Mutating a minibinder against AMP nucleosidase

The starting design is a 64-residue minibinder that lays a short strand alongside a strand of its target, AMP nucleosidase from Pseudomonadota. All structures and binding changes here are computed predictions, untested by experiment.

Target sequence: MPSSSSNKRRRITAFGSSRLPESDPRFADVEALGKRLGEAGWDGVTGGHQGMMAAICRGIRSGGGHVRGITLERFPTPPDNHLSEEVRAHNFFDRMQVLIEQTDAYLILPGGLGTLAELAMSWDLQAIGVLEKRPLIVYGDSWTPLLQPLRESLIWSVDEAFALLRHCRNADEVLAALA

Starting binder sequence: SDREEILEHLAEVPLSDFDENGKLPFPYTLYDKDGKPIVSVPEGLTDEEWWEESMRQVDEYEKR

Folding the sequences together gives this model.
Amino acid sequence: MPSSSSNKRRRITAFGSSRLPESDPRFADVEALGKRLGEAGWDGVTGGHQGMMAAICRGIRSGGGHVRGITLERFPTPPDNHLSEEVRAHNFFDRMQVLIEQTDAYLILPGGLGTLAELAMSWDLQAIGVLEKRPLIVYGDSWTPLLQPLRESLIWSVDEAFALLRHCRNADEVLAALA
Amino acid sequence: SDREEILEHLAEVPLSDFDENGKLPFPYTLYDKDGKPIVSVPEGLTDEEWWEESMRQVDEYEKR
């Protein structure tokens, strides 16, 4: 008899603004996205910050998923982090390495310079073959005005690099990109 | 059951790769649904030490 195989729940690393208040409509939107992801069998990985990371974590947990926070040892864990488990990294680079490597997909939420750096790193490392190819999703309308100028301004292998990105504007598109 | 879910999550920690010396590379905490620690362990434990300490803490958690 073949052993009863069970699918491991897959993990998605979410990057996004740590500063967005719950009153911003994007918070509710990302929380709803998280619920859909949890219901679809995804667990979350985040840096454990507030804002978009709190929204996606709260959503995934409400959908039945679990969230792992990769937090920095030198800072207190935020009181409203919504984490299921926590790994306390020694420094920013260790944290980034765990966030990027110990996952099955990437979700880039609305955010600032830190989020852009995280997009660039996860994107470039896949493009040059350092990381395995994994779904890389950029979520939300705030990214729309940035993508075409990047395509026009970047040089070398631009079509191949952009083939790695999926720009999604709603939960149905995200789930389709992860299928 | 709560215990079964706890053990399922604890079993996933070895899949996060112990370092090249066979040691847990970062401190780890598992939280219950109310945000209270079930298990909280320091870095540097071997696989065996990690399991022994984690199970000890789960047993203590269940007595509360």

Binder residues P27, T29 and Y31 form backbone hydrogen bonds with target R88, E86 and S84, respectively. Next to them, binder F26 rests against target V87, R88, A89, H90, D94 and V98. From the binder's first helix, H9 meets target H66 and E12 forms a salt bridge with target R11. Every mutation is in the binder, and each variant is compared with the reference, the best design up to that point.

What do E12W, P25D, L30Y and D32N do together? Predicted affinity falls, and the starting design remains the reference. Tryptophan cannot keep E12's salt bridge to target R11, and replacing P25 may loosen a loop whose backbone bonds to target H90. The variant cannot be placed reliably on the target, so these are only possible causes.

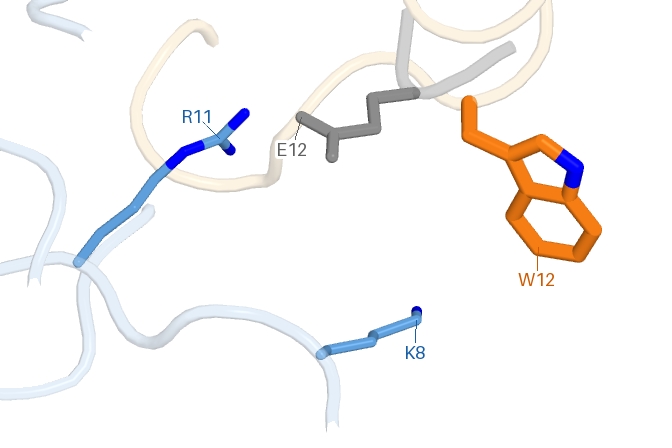
E12W near target K8 and R11, with the variant overlaid on the reference pose, the old side chain in gray, the new in orange and target residues in blue. Only one of the repeated predictions is pictured each time, with dashes for its possible hydrogen bonds; the description keeps to bonds found in a majority of the models.

How does H9Y fare with P25Q? The pair is predicted to bind more weakly. Binder H9 packs against and hydrogen-bonds to target H66, an arrangement that a longer tyrosine may not fit. With no dependable model of the complex, neither mutation can be singled out.

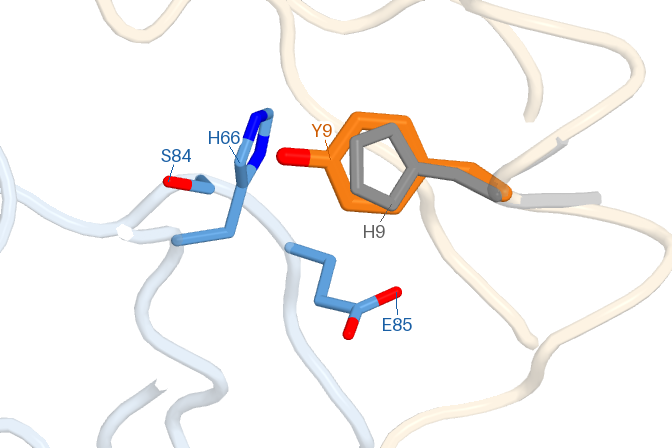
H9Y, overlaid on the reference pose, beside target H66, S84 and E85.

What about H9V, E12D and Y31R? Predicted affinity drops, and the binding geometry is uncertain. Valine lacks histidine's hydrogen-bonding groups, and aspartate has less reach toward target R11. Arginine replaces a strand tyrosine that lies against target S84 and E85 and bonds to E86. Any of these could contribute.

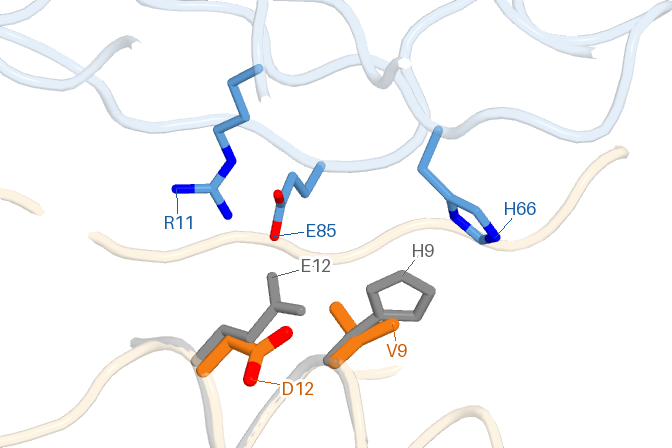
E12D and H9V, overlaid on the reference pose, with target R11, H66 and E85.

What follows from V13I, Y28F, T29I and E43R? Predicted affinity rises, and all four enter the reference. On the strand, I29 keeps the backbone bond to target E86 and adds packing against E86 and R88, whose hydrocarbon stems may suit a nonpolar neighbour. Binder F28 still lies against target E85 but gives up tyrosine's hydrogen bond to it and the contact with V87.

In the binder's loops, I13 grazes target R68, and R43 trades a hydrogen bond to target H90 for a salt bridge with E73. Elsewhere, binder H9 gains a bond to target E85 and binder P14 settles against target R11, while binder S16 and P25 lose backbone bonds. The credit belongs to the set.

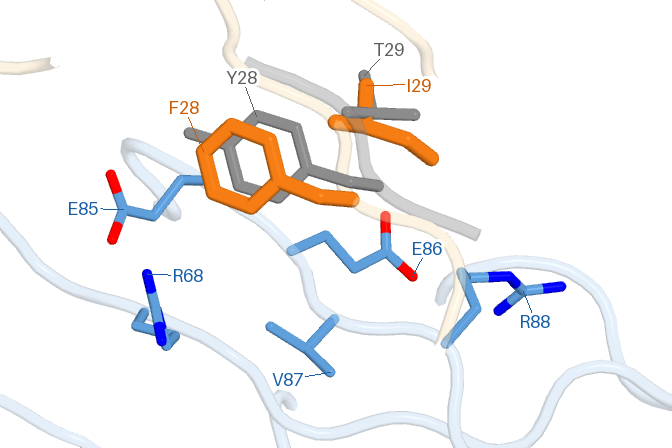
Y28F and T29I with target R68 and E85 through R88.

How does D47K, in the second helix, affect the design? It is predicted to bind more tightly, so K47 is kept. The contacts do not explain why: aspartate packs against target M1, whereas lysine hardly reaches it.

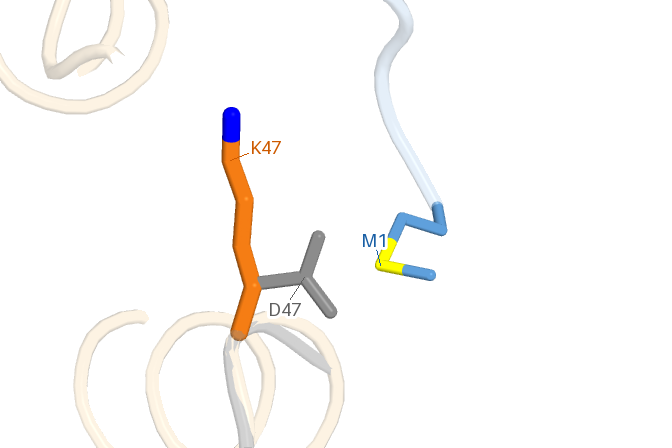
D47K beside target M1.

What happens with H9A? Predicted affinity falls sharply. Histidine packs against target H66 and hydrogen-bonds to E85, while alanine only brushes H66. Binder D17 also loses its contacts with target Q102, suggesting that the effect spreads into the loop after the helix.

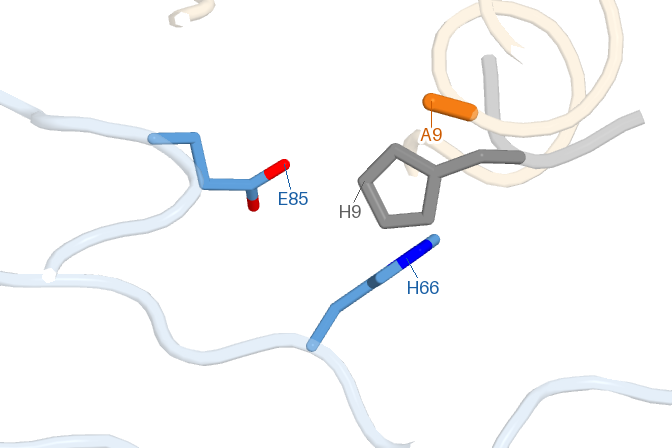
H9A with target H66 and E85.

And F26L, in the loop before the strand? This variant is predicted to bind more weakly. Leucine retains contact with target V87, A89, H90 and D94 but misses R88 and V98. The broad aromatic ring seems to cover this patch better than a smaller hydrophobic group.

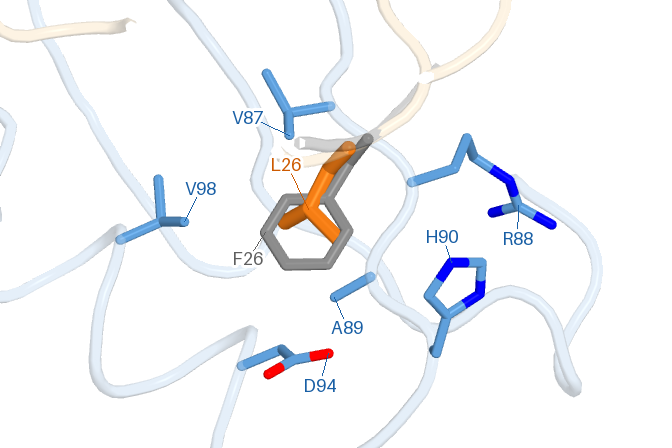
F26L among target V87, R88, A89, H90, D94 and V98.

What comes of pairing D17Q with W51F? Predicted affinity falls a long way. Binder D17 forms salt bridges from its loop to target R11 and R68 and a backbone bond to Q102. Neutral glutamine keeps only glancing contacts. Lost charge pairing is a plausible cause, but position 51 in the second helix also loses its packing against target P2.

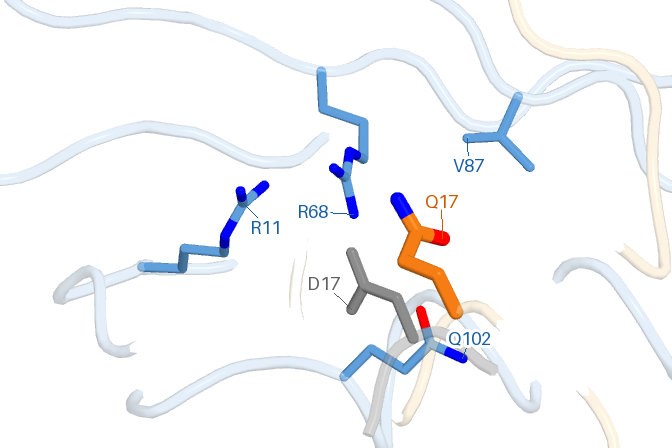
D17Q near target R11, R68, V87 and Q102.

How does F26E compare? It is predicted to bind far more weakly, and no trustworthy placement emerges. Glutamate would put a negative charge where the ring meets nonpolar target V87, A89 and V98 and acidic D94, probably a poor match for both kinds of neighbour.

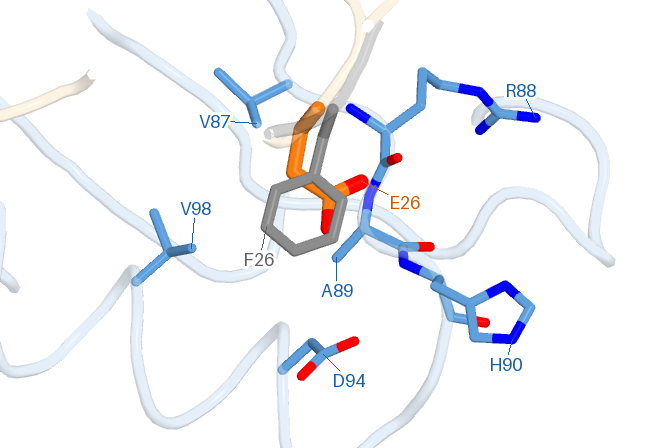
F26E, overlaid on the reference pose, with target V87 through H90, D94 and V98.

What is the effect of E12N, P37V and R43E? Predicted affinity rises, making this the reference. Position 12 exchanges packing against target N7 for a faint touch on K8, and loop position 37 has no lasting contact either way. Restoring E43 swaps the salt bridge with target E73 for the original bond to H90, and binder K47 now packs against target M1. No single cause stands out, but R43 is evidently dispensable in this combination.

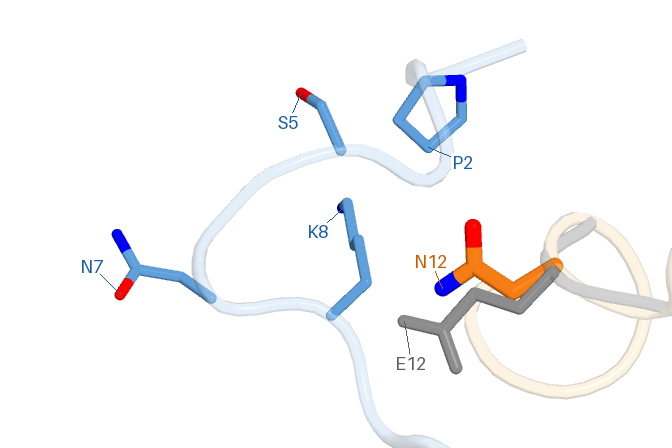
E12N with target P2, S5, N7 and K8.

What does H9A do on this reference? Predicted affinity again drops steeply. Alanine gives up the packing against target H66 and the bond to E85, which supports the idea that histidine helps seat the first helix in these designs.

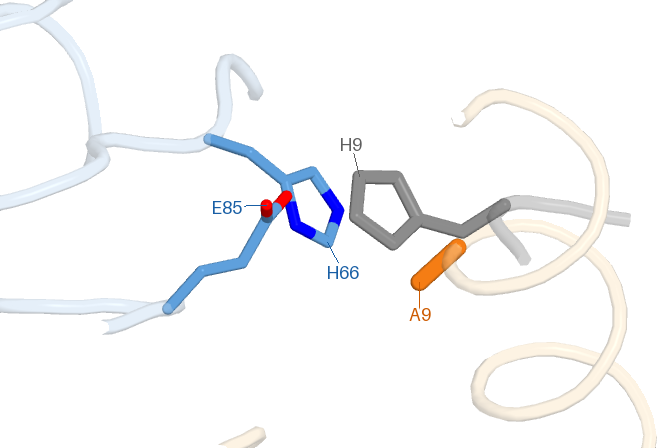
H9A beside target H66 and E85.

How does the design respond to P14F? It is predicted to bind much more weakly. Proline, in the loop after the first helix, rests against target R11, whereas phenylalanine meets target M1 and P2. Binder D17 loses hold of target Q102 as well, so the bulky ring may displace the loop.

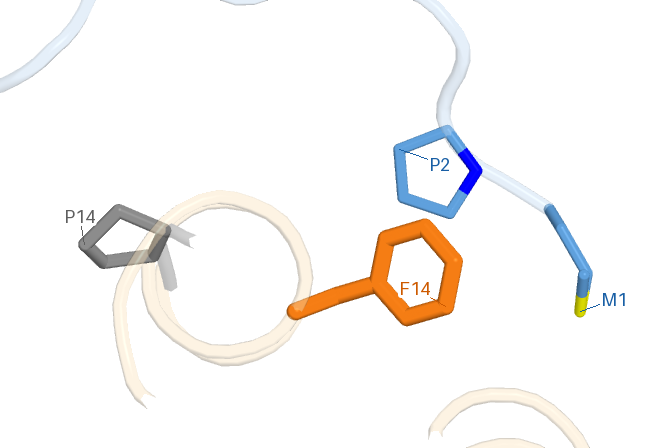
P14F near target M1 and P2, with the old binder overlaid on the new pose.

And P14Q at the same position? Predicted affinity falls. Glutamine packs against target K8 and R11 and bonds to the backbone of R9, so contacts alone do not account for the loss. Both replacements fit the idea that proline's rigid ring holds the loop in a useful shape.

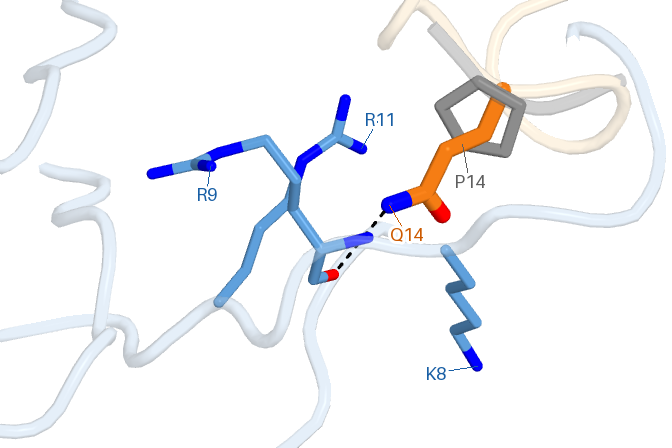
P14Q with target K8, R9 and R11.

Where do E8Q, S16E and K47L lead? The variant is predicted to bind more weakly. Loop residue E16 gains a salt bridge to target K8 and a backbone bond to Q102, while binder D17 loses its own contacts with target Q102. Helix position 8 makes no steady contact, and position 47 shifts from target M1 to P2. The new bonds apparently fail to offset the combined cost.

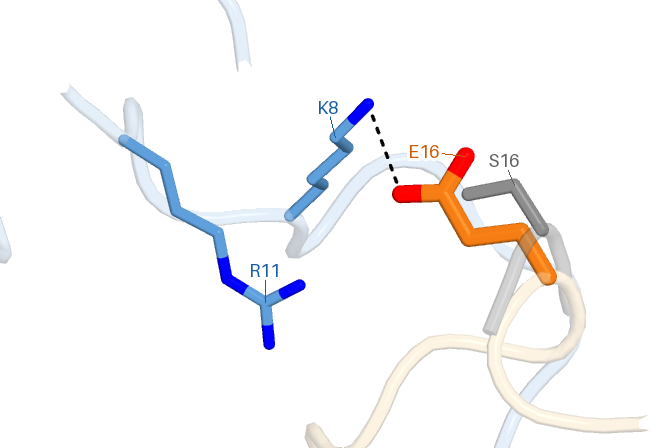
S16E near target K8 and R11.

What does S16Y do alone? Predicted affinity falls markedly. Serine only skims target Q102, while tyrosine packs against target K8, R11 and Q102 and bonds to the latter two. As with S16E, binder D17 is parted from target Q102, so a larger residue at 16 may disturb the loop despite making more contacts itself.

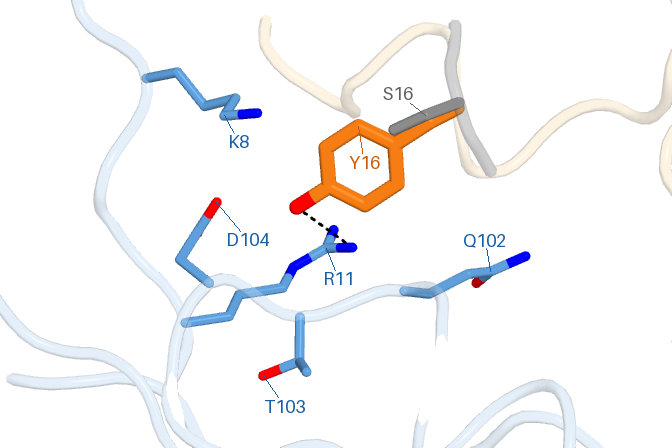
S16Y with target K8, R11, Q102, T103 and D104.

How do H9Y, N12F and I29T fare together? They are predicted to weaken binding greatly, and the variant has no reliable bound position. Large rings replace polar residues on the first helix, and threonine replaces the isoleucine lying against target E86 and R88. Their separate effects are unknown.

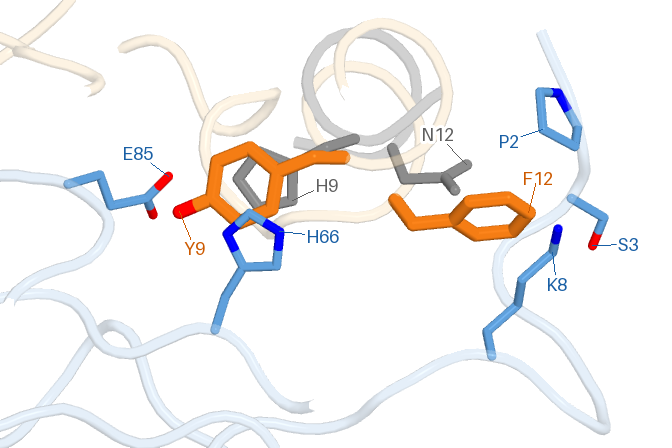
N12F and H9Y, overlaid on the reference pose, with target P2, S3, K8, H66 and E85.

What about W50F, in the second helix? Predicted affinity rises, and F50 is carried forward. Neither ring touches the target consistently, and binder K47 loses its packing against target M1, so the contacts leave the gain unexplained.

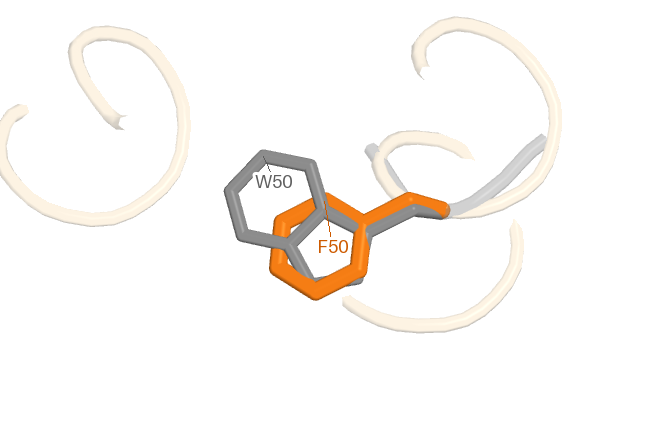
W50F, with no target residue near enough to be drawn.

What happens when H9A comes with P25K? The pair is predicted to bind more tightly and joins the reference. Alanine only grazes target H66 and E85, and K25, like the proline it replaces, scarcely meets target H90. Elsewhere, binder N12 gains a backbone bond to target R11, and binder P14 adds packing against target R68 and Q102. Binder D17 loses its salt bridge to target R11 and its packing and backbone bond with Q102.

This resettling may make up for the missing histidine. P25K is never tried alone, however, and F50 is absent from the earlier H9A variants, so the reversal cannot be assigned to lysine.

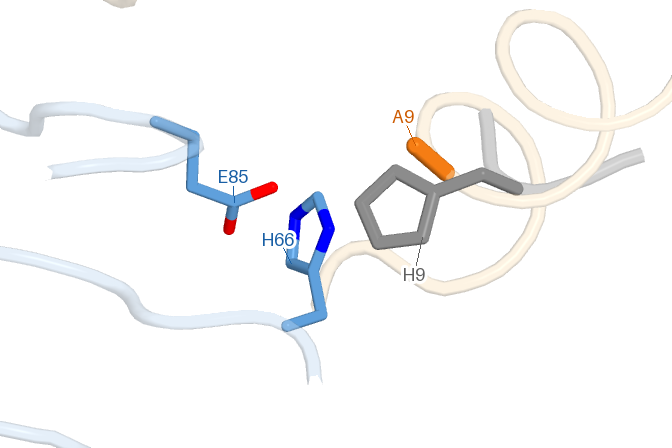
H9A next to target H66 and E85.

This variant is the best overall and is predicted to bind far more tightly than the start. It carries H9A, E12N, V13I, P25K, Y28F, T29I, P37V, D47K and W50F, with position 43 back at glutamate.

Final binder sequence: SDREEILEALANIPLSDFDENGKLKFPFILYDKDGKVIVSVPEGLTKEEFWEESMRQVDEYEKR

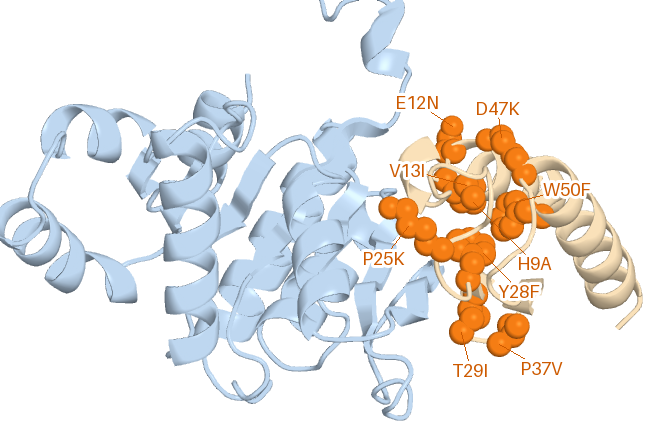
The final complex, with the target in pale blue, the binder in pale orange and side chains that differ from the start as orange spheres.

For this target, the predictions favor a binder that pairs its backbone with target S84, E86 and R88, here through Y31, I29 and P27. They favor a broad nonpolar ring at binder position 26, where leucine is worse and glutamate much worse. Hydrophobic F28 and I29 fit along the strand, though their support comes from combined mutations. In the loop facing target R11, R68 and Q102, the preferred pattern is proline at 14, a small serine at 16 and probably an acid at 17, which in the final design pairs with target R68 and hydrogen-bonds to Q102.

The predictions argue against larger residues at binder positions 14 and 16, even when they add contacts, and every combination with a new bulky ring at 9 or 12 fares poorly. Position 9 depends on its surroundings: alanine is costly as a lone change, yet it belongs to the design with the highest predicted affinity.